Q: The target is a DUF1905 domain-containing protein from Actinomycetota: MQIEFAAPLWQWQVRTDSWWFVTVPPEHSDELADLPLPPRGFGSIRVRVTVGTTTWTTSVFPSDSNGGYVLPMKKKVREAEKLVPEKPVQVTLETIDV

The starting minibinder is: RSKRELEREARAIFEDVLEFAPKMDLEIGILIHQIAIHILQKFVAEKGSDKIKDFIRRLEKTLAKFKAMQ

In silico complex, binder last:
Amino acid sequence: MQIEFAAPLWQWQVRTDSWWFVTVPPEHSDELADLPLPPRGFGSIRVRVTVGTTTWTTSVFPSDSNGGYVLPMKKKVREAEKLVPEKPVQVTLETIDV
Amino acid sequence: RSKRELEREARAIFEDVLEFAPKMDLEIGILIHQIAIHILQKFVAEKGSDKIKDFIRRLEKTLAKFKAMQ
């Protein structure tokens, strides 16, 4: 399954560490939740992600408090693509091994 | 939502992290440790529990090992 969306970059500060995410919009998050996948690893789904010219693999995690699946945005990708909180991130997301 | 129910959920979360974090990319393994610790800290704030505090301490030890591999 492949989805495309734009979403804002947001930060989660935990102790001395920071993580950055985008949230998959509700309509696409509902599609992800309906996939016939084994519910394991915090309900995560493995994905291949493309932002700009960068493609990598990671996992998305369901989060009711954040309105859907959250996608961690690696530091190397944020730097390479010059991602900033003020501009929505254009994301192509493909599920792996479904 | 009893203390006993929170302790059961905390054990399940703890066991999931130990099982799945070594199978994930290192950065993601670190992330799920920090998510789990965050959740368990909320459980402790809600009902207290020495058992859940022990799960947190154990996850912090394995988290430190994962961070050292970066």

A: All structures and shifts in binding here are computed, and none is confirmed by experiment.

Q: The first trial makes p.Ile32Val and p.Gln34Lys in binder helix 2. Ile32 touches target Phe61, while Gln34 touches target Val14 and Trp19 and hydrogen-bonds to Asp17 and Trp19. Good idea or bad?

A: Bad; predicted binding drops sharply. No reliable pose emerges, and neither change can be blamed separately. The start remains the template, the best design so far, on which each trial builds.

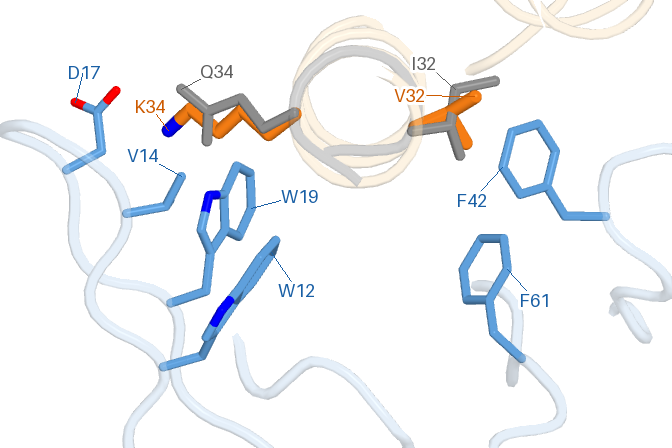
Changes p.Ile32Val and p.Gln34Lys, overlaid on the template's pose near target Trp19 and Phe61, with old side chains gray, new ones orange and target residues blue. Each close-up shows one of several predicted models, with close polar atoms joined by dashes; the discussion ignores those that don't recur across predictions.

Q: Binder Ile13, in helix 1, grazes target Phe42, and binder Ile35, in helix 2, rests on target Trp12. Would p.Ile13Gly with p.Ile35Arg loosen the hold?

A: Yes, it is predicted to loosen. The pose is uncertain, though losing two hydrophobic side chains beside aromatic rings could be responsible.

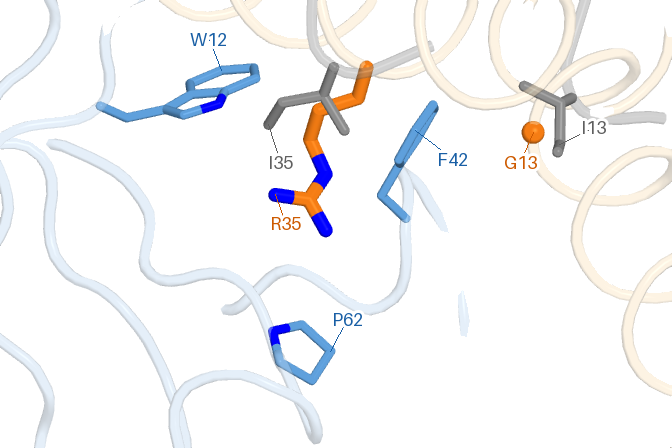
Changes p.Ile13Gly and p.Ile35Arg, overlaid on the template's pose near target Trp12 and Phe42.

Q: Is p.Ile35Val alone, at that Trp12 contact, worth synthesizing for tighter binding?

A: No, it is expected to bind far worse, with no dependable pose. Valine is just one carbon smaller, which suggests this position needs reach.

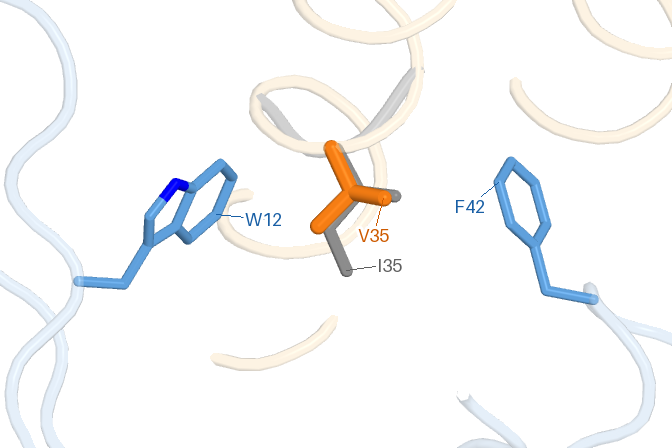
Change p.Ile35Val, overlaid on the template's pose near target Trp12 and Phe42.

Q: Binder Phe20, in helix 1, lies against target Arg40 and Gly41, and binder Ile39, in helix 2, brushes target Phe42. Is p.Phe20Gln with p.Ile39Arg a good idea or bad?

A: Good; predicted affinity rises greatly, and this becomes the template. Gln20 hardly reaches Arg40, while Arg39 leans on Phe42 and hydrogen-bonds to the target backbone at Phe42 and Pro62. Binder Asp16 also gains a hydrogen bond to Phe42's backbone. These loops may suit polar partners, but either change could drive the gain.

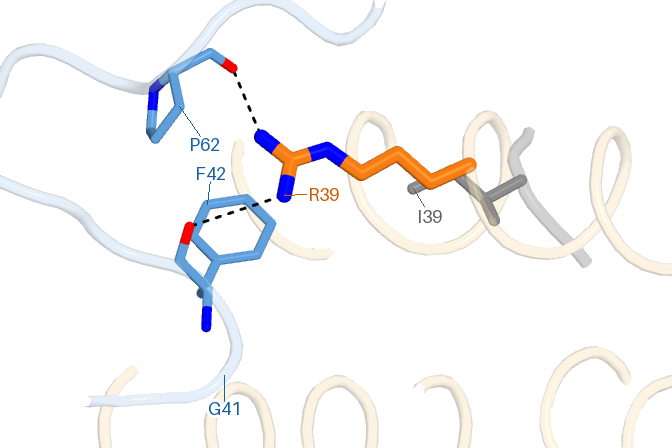
Change p.Ile39Arg with target Gly41, Phe42 and Pro62.

Q: Binder Glu9, in helix 1, has no lasting contact, and Ile35 now touches target Trp12, Phe42 and Phe61. Would p.Glu9Arg with p.Ile35Leu weaken the grip?

A: No, the modelled grip tightens, and both join the template. Arg9 stays off the target, and Leu35 meets the same three rings. Binder Ile28 gains contact with Phe61, while several Phe42 contacts lapse. Leucine may fit better, but the contacts don't settle it.

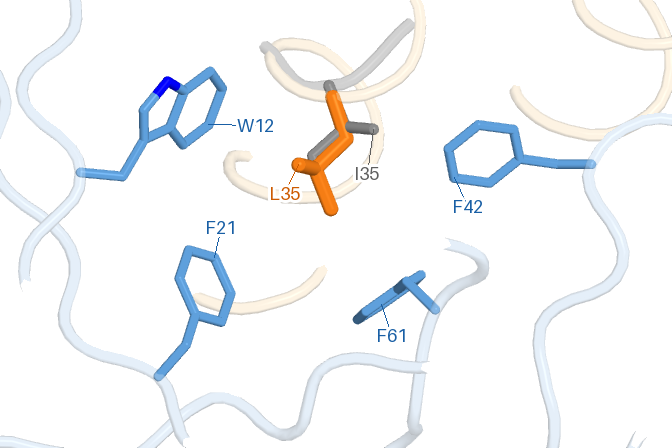
Change p.Ile35Leu with target Trp12, Phe21, Phe42 and Phe61.

Q: Binder Ile13 and Arg39 both touch target Phe42, and Arg39 bonds to target Pro62's backbone. Is p.Ile13Met with p.Arg39Lys worth making?

A: No, it is predicted to bind worse. Met13 keeps Phe42, but Lys39 trades arginine's contacts for a salt bridge to target Asp64. That may be a poor exchange, though methionine could also contribute.

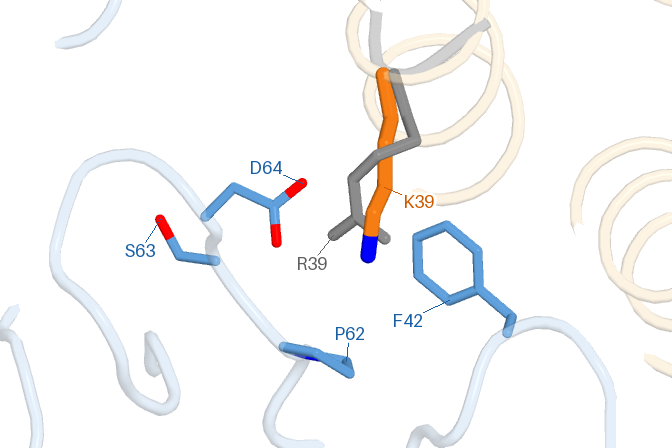
Change p.Arg39Lys with target Phe42, Pro62 and Asp64.

Q: Binder Gln20 only skims target Arg40. Good or bad idea, p.Gln20Trp?

A: Bad; computed binding falls steeply. Tryptophan lies on target Arg40 and Gly41, as phenylalanine did, but binder Asp25 and Ile28 lose target Lys74, and Ile28 also loses target Pro72. A bulky ring here may disturb the seating elsewhere.

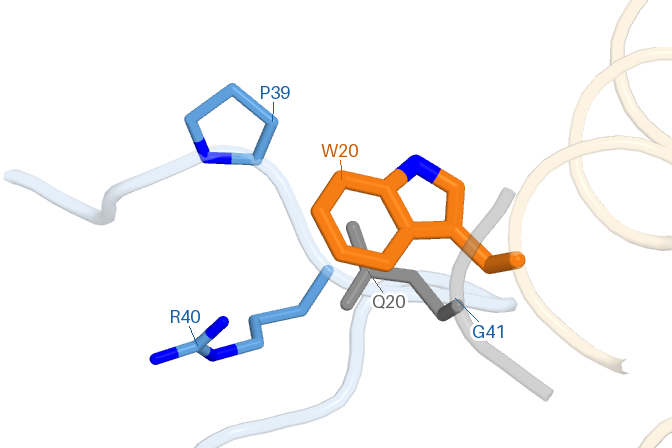
Change p.Gln20Trp with target Pro39, Arg40 and Gly41.

Q: In binder helix 2, Glu27 touches target Trp19, and Lys42 forms a salt bridge with target Asp64. Would p.Glu27Leu with p.Lys42Asp loosen the hold?

A: Yes, greatly, in the prediction. The binder shifts, Leu27 lands on target Phe42 and Pro62, and binder Asp42 has no steady partner. Leucine may favor another patch, or Asp64 may repel the aspartate.

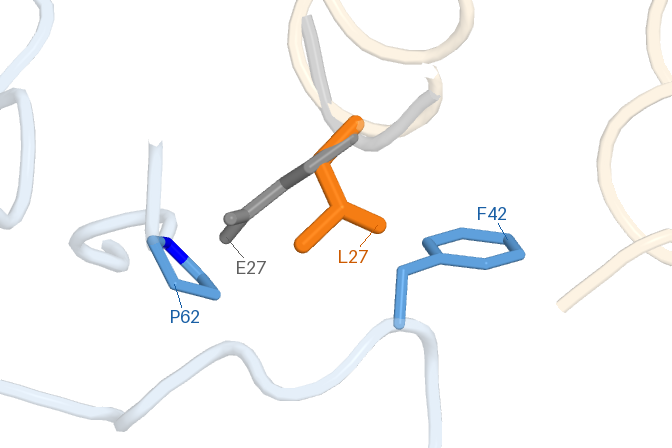
Change p.Glu27Leu near target Phe42 and Pro62, with the old binder overlaid on the new pose.

Q: Binder Lys51, in helix 3, makes no stable target contact. Is p.Lys51Glu worth synthesizing?

A: Probably not; predicted binding looks unchanged, so the template stays. Glu51 finds no partner either, likely being too distant for its charge to matter.

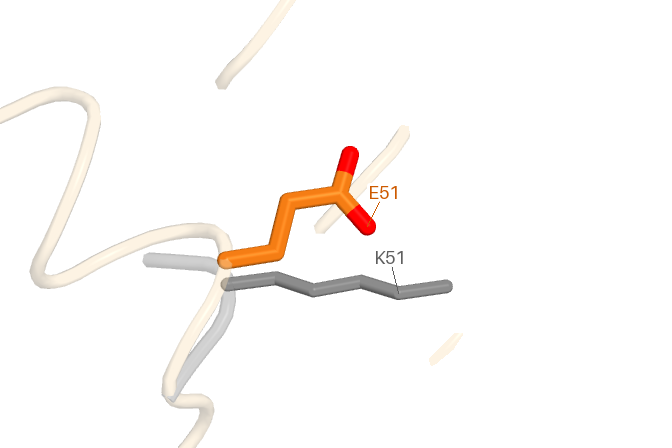
Change p.Lys51Glu, with no target residue near enough to draw.

Q: What about p.Lys42Arg, at the salt bridge to target Asp64: good idea or bad?

A: Neither, really. Computed binding holds steady, and the template keeps lysine. Arginine preserves the bridge, so the two seem interchangeable.

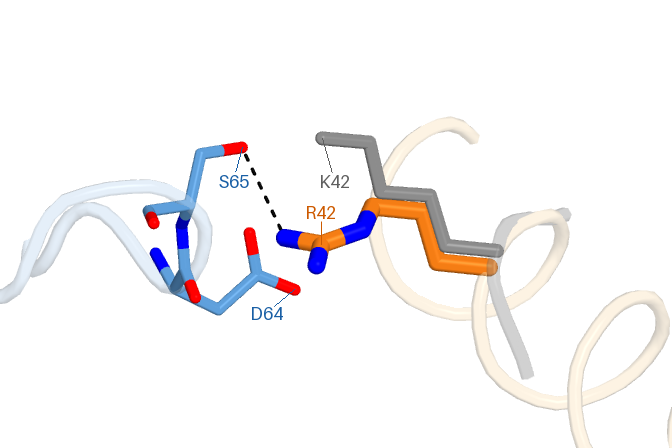
Change p.Lys42Arg with target Asp64 and Ser65.

Q: Binder Ile13 touches target Phe42, while binder Gln34 touches target Trp12 and hydrogen-bonds to Asp17 and Trp19. Would p.Ile13Val with p.Gln34Asp loosen things?

A: No, the expected hold is about the same, and neither is kept. Val13 retains Phe42. Asp34 keeps the Trp19 bond and gains a salt bridge to target Arg15, but sits near negative Asp17. Attraction and repulsion may cancel.

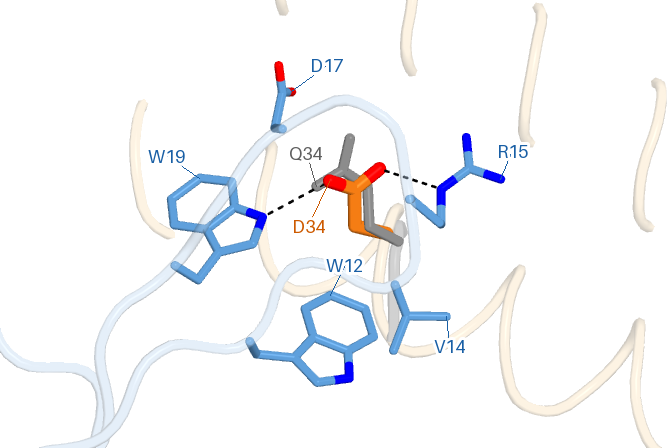
Change p.Gln34Asp with target Trp12, Arg15, Asp17 and Trp19.

Q: Binder Glu27 rests on target Trp19, and His38, also in binder helix 2, touches target Trp12 and hydrogen-bonds to Asp64. Is p.Glu27Ile with p.His38Lys worth making?

A: No, predicted binding is far worse, without a trustworthy pose. Both trials with a hydrophobic residue at 27 fare badly, but neither isolates it.

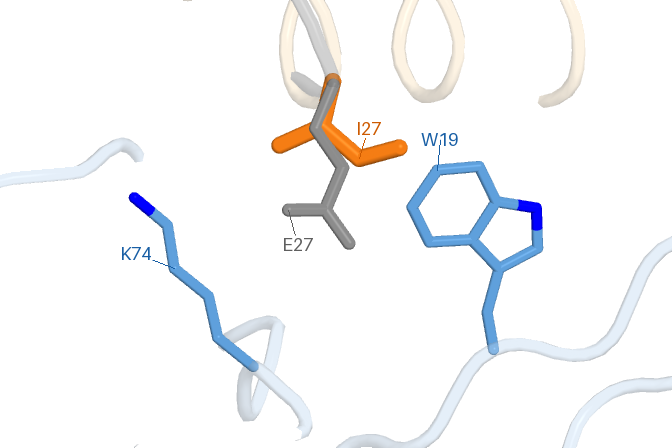
Change p.Glu27Ile, overlaid on the template's pose near target Trp19 and Lys74.

Q: Binder Ala36, in helix 2, sits against target Phe42. Is p.Ala36Arg a good idea or bad?

A: Bad; modelled affinity plunges, and no convincing pose is found. There is probably too little room for a long, charged side chain.

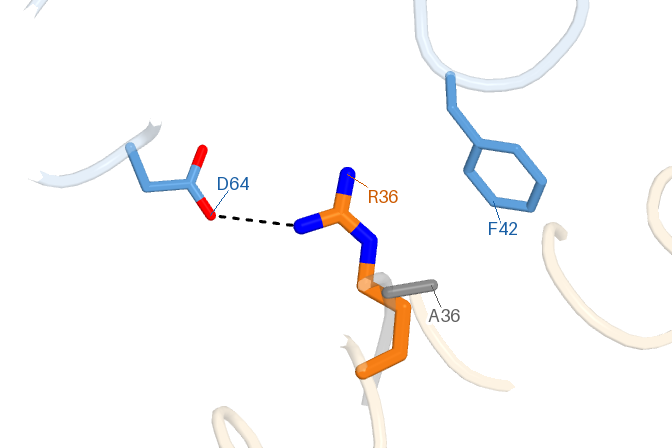
Change p.Ala36Arg with target Phe42 and Asp64.

Q: Back at the bridge to target Asp64, would p.Lys42His loosen the hold?

A: No, the predicted hold is essentially unchanged, and the template stays. Histidine scarcely reaches Asp64, suggesting the bridge is dispensable.

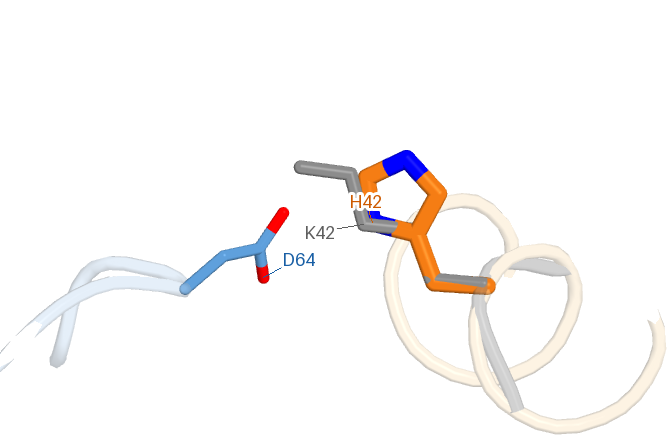
Change p.Lys42His with target Asp64.

Q: Binder Ile28, in helix 2, touches target Phe61, Pro72 and Lys74. Is p.Ile28Asp worth synthesizing?

A: Yes, likely worth it. Predicted binding improves, and this becomes the template. Asp28 hydrogen-bonds to target Thr58 and forms a salt bridge with Lys74, while binder Asp16 gains a bond to target Gly43's backbone. A carboxylate probably suits the neighboring hydroxyl and amine better than a hydrocarbon does.

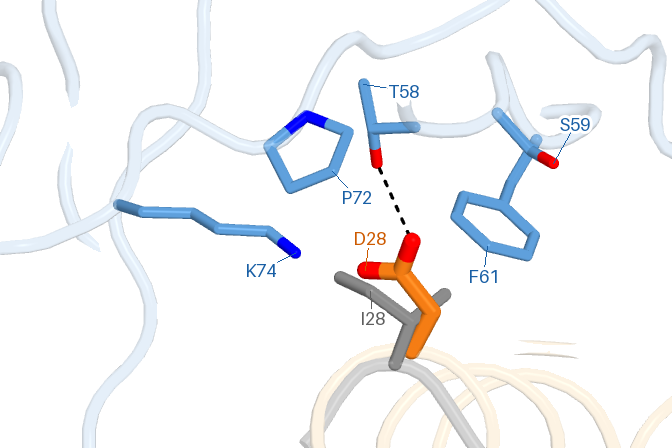
Change p.Ile28Asp with target Thr58, Phe61, Pro72 and Lys74.

Q: Binder His38 now touches just target Trp12. Good or bad idea, p.His38Val?

A: Neither; computed binding stays level, and histidine is retained. Valine also touches Trp12, which may be all that is needed here.

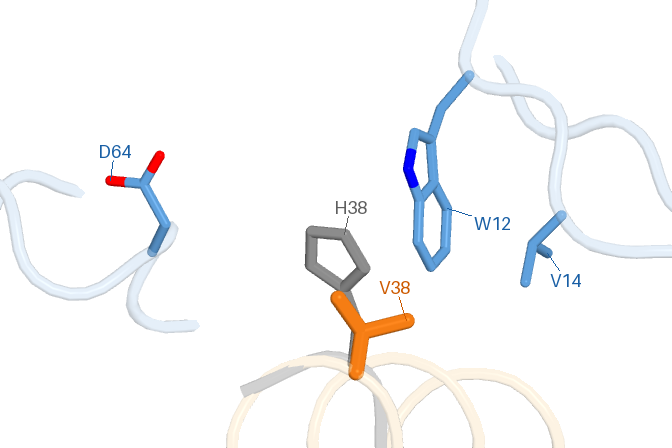
Change p.His38Val with target Trp12, Val14 and Asp64.

Q: Which design comes out best?

A: The one carrying p.Glu9Arg, p.Phe20Gln, p.Ile28Asp, p.Ile35Leu and p.Ile39Arg. Its interface is confidently modelled, and it is predicted to bind far better than the start: RSKRELERRARAIFEDVLEQAPKMDLEDGILIHQLAIHRLQKFVAEKGSDKIKDFIRRLEKTLAKFKAMQ

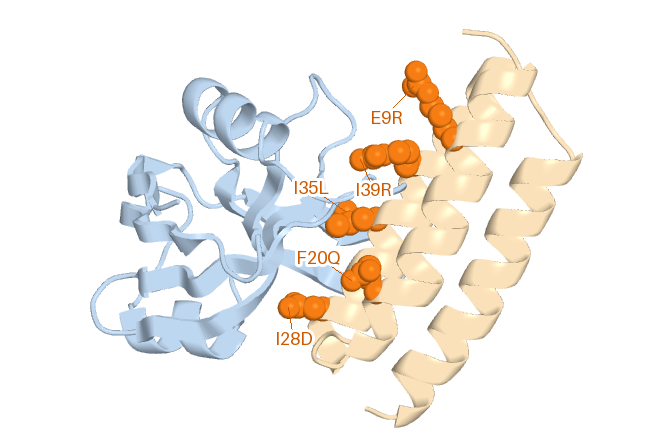
The final complex, with the target pale blue, the binder pale orange and side chains differing from the start as orange spheres.

Q: So what does this target want from a binder?

A: The predictions favor a hydrophobic face on helix 2, with binder Ile30, Leu31, Ile32, Leu35 and Ala36 covering target Trp12, Trp19, Phe21, Phe42 and Phe61. Position 35 seems to need leucine or isoleucine, and 36 something small.

Around that face, they favor polar partners, most clearly binder Asp28 for target Thr58 and Lys74. Binder Asp16 and Arg39 bond to the target's loop backbone, and binder Gln34 to target Asp17 and Trp19, though their separate contributions are unknown. Binder positions 38, 42 and 51 tolerate some variety.

The predictions argue against valine at 35, arginine at 36 and tryptophan at 20. Less certainly, because these come with other changes, they also disfavor hydrophobic residues at 27 and lysine at 34 or 39.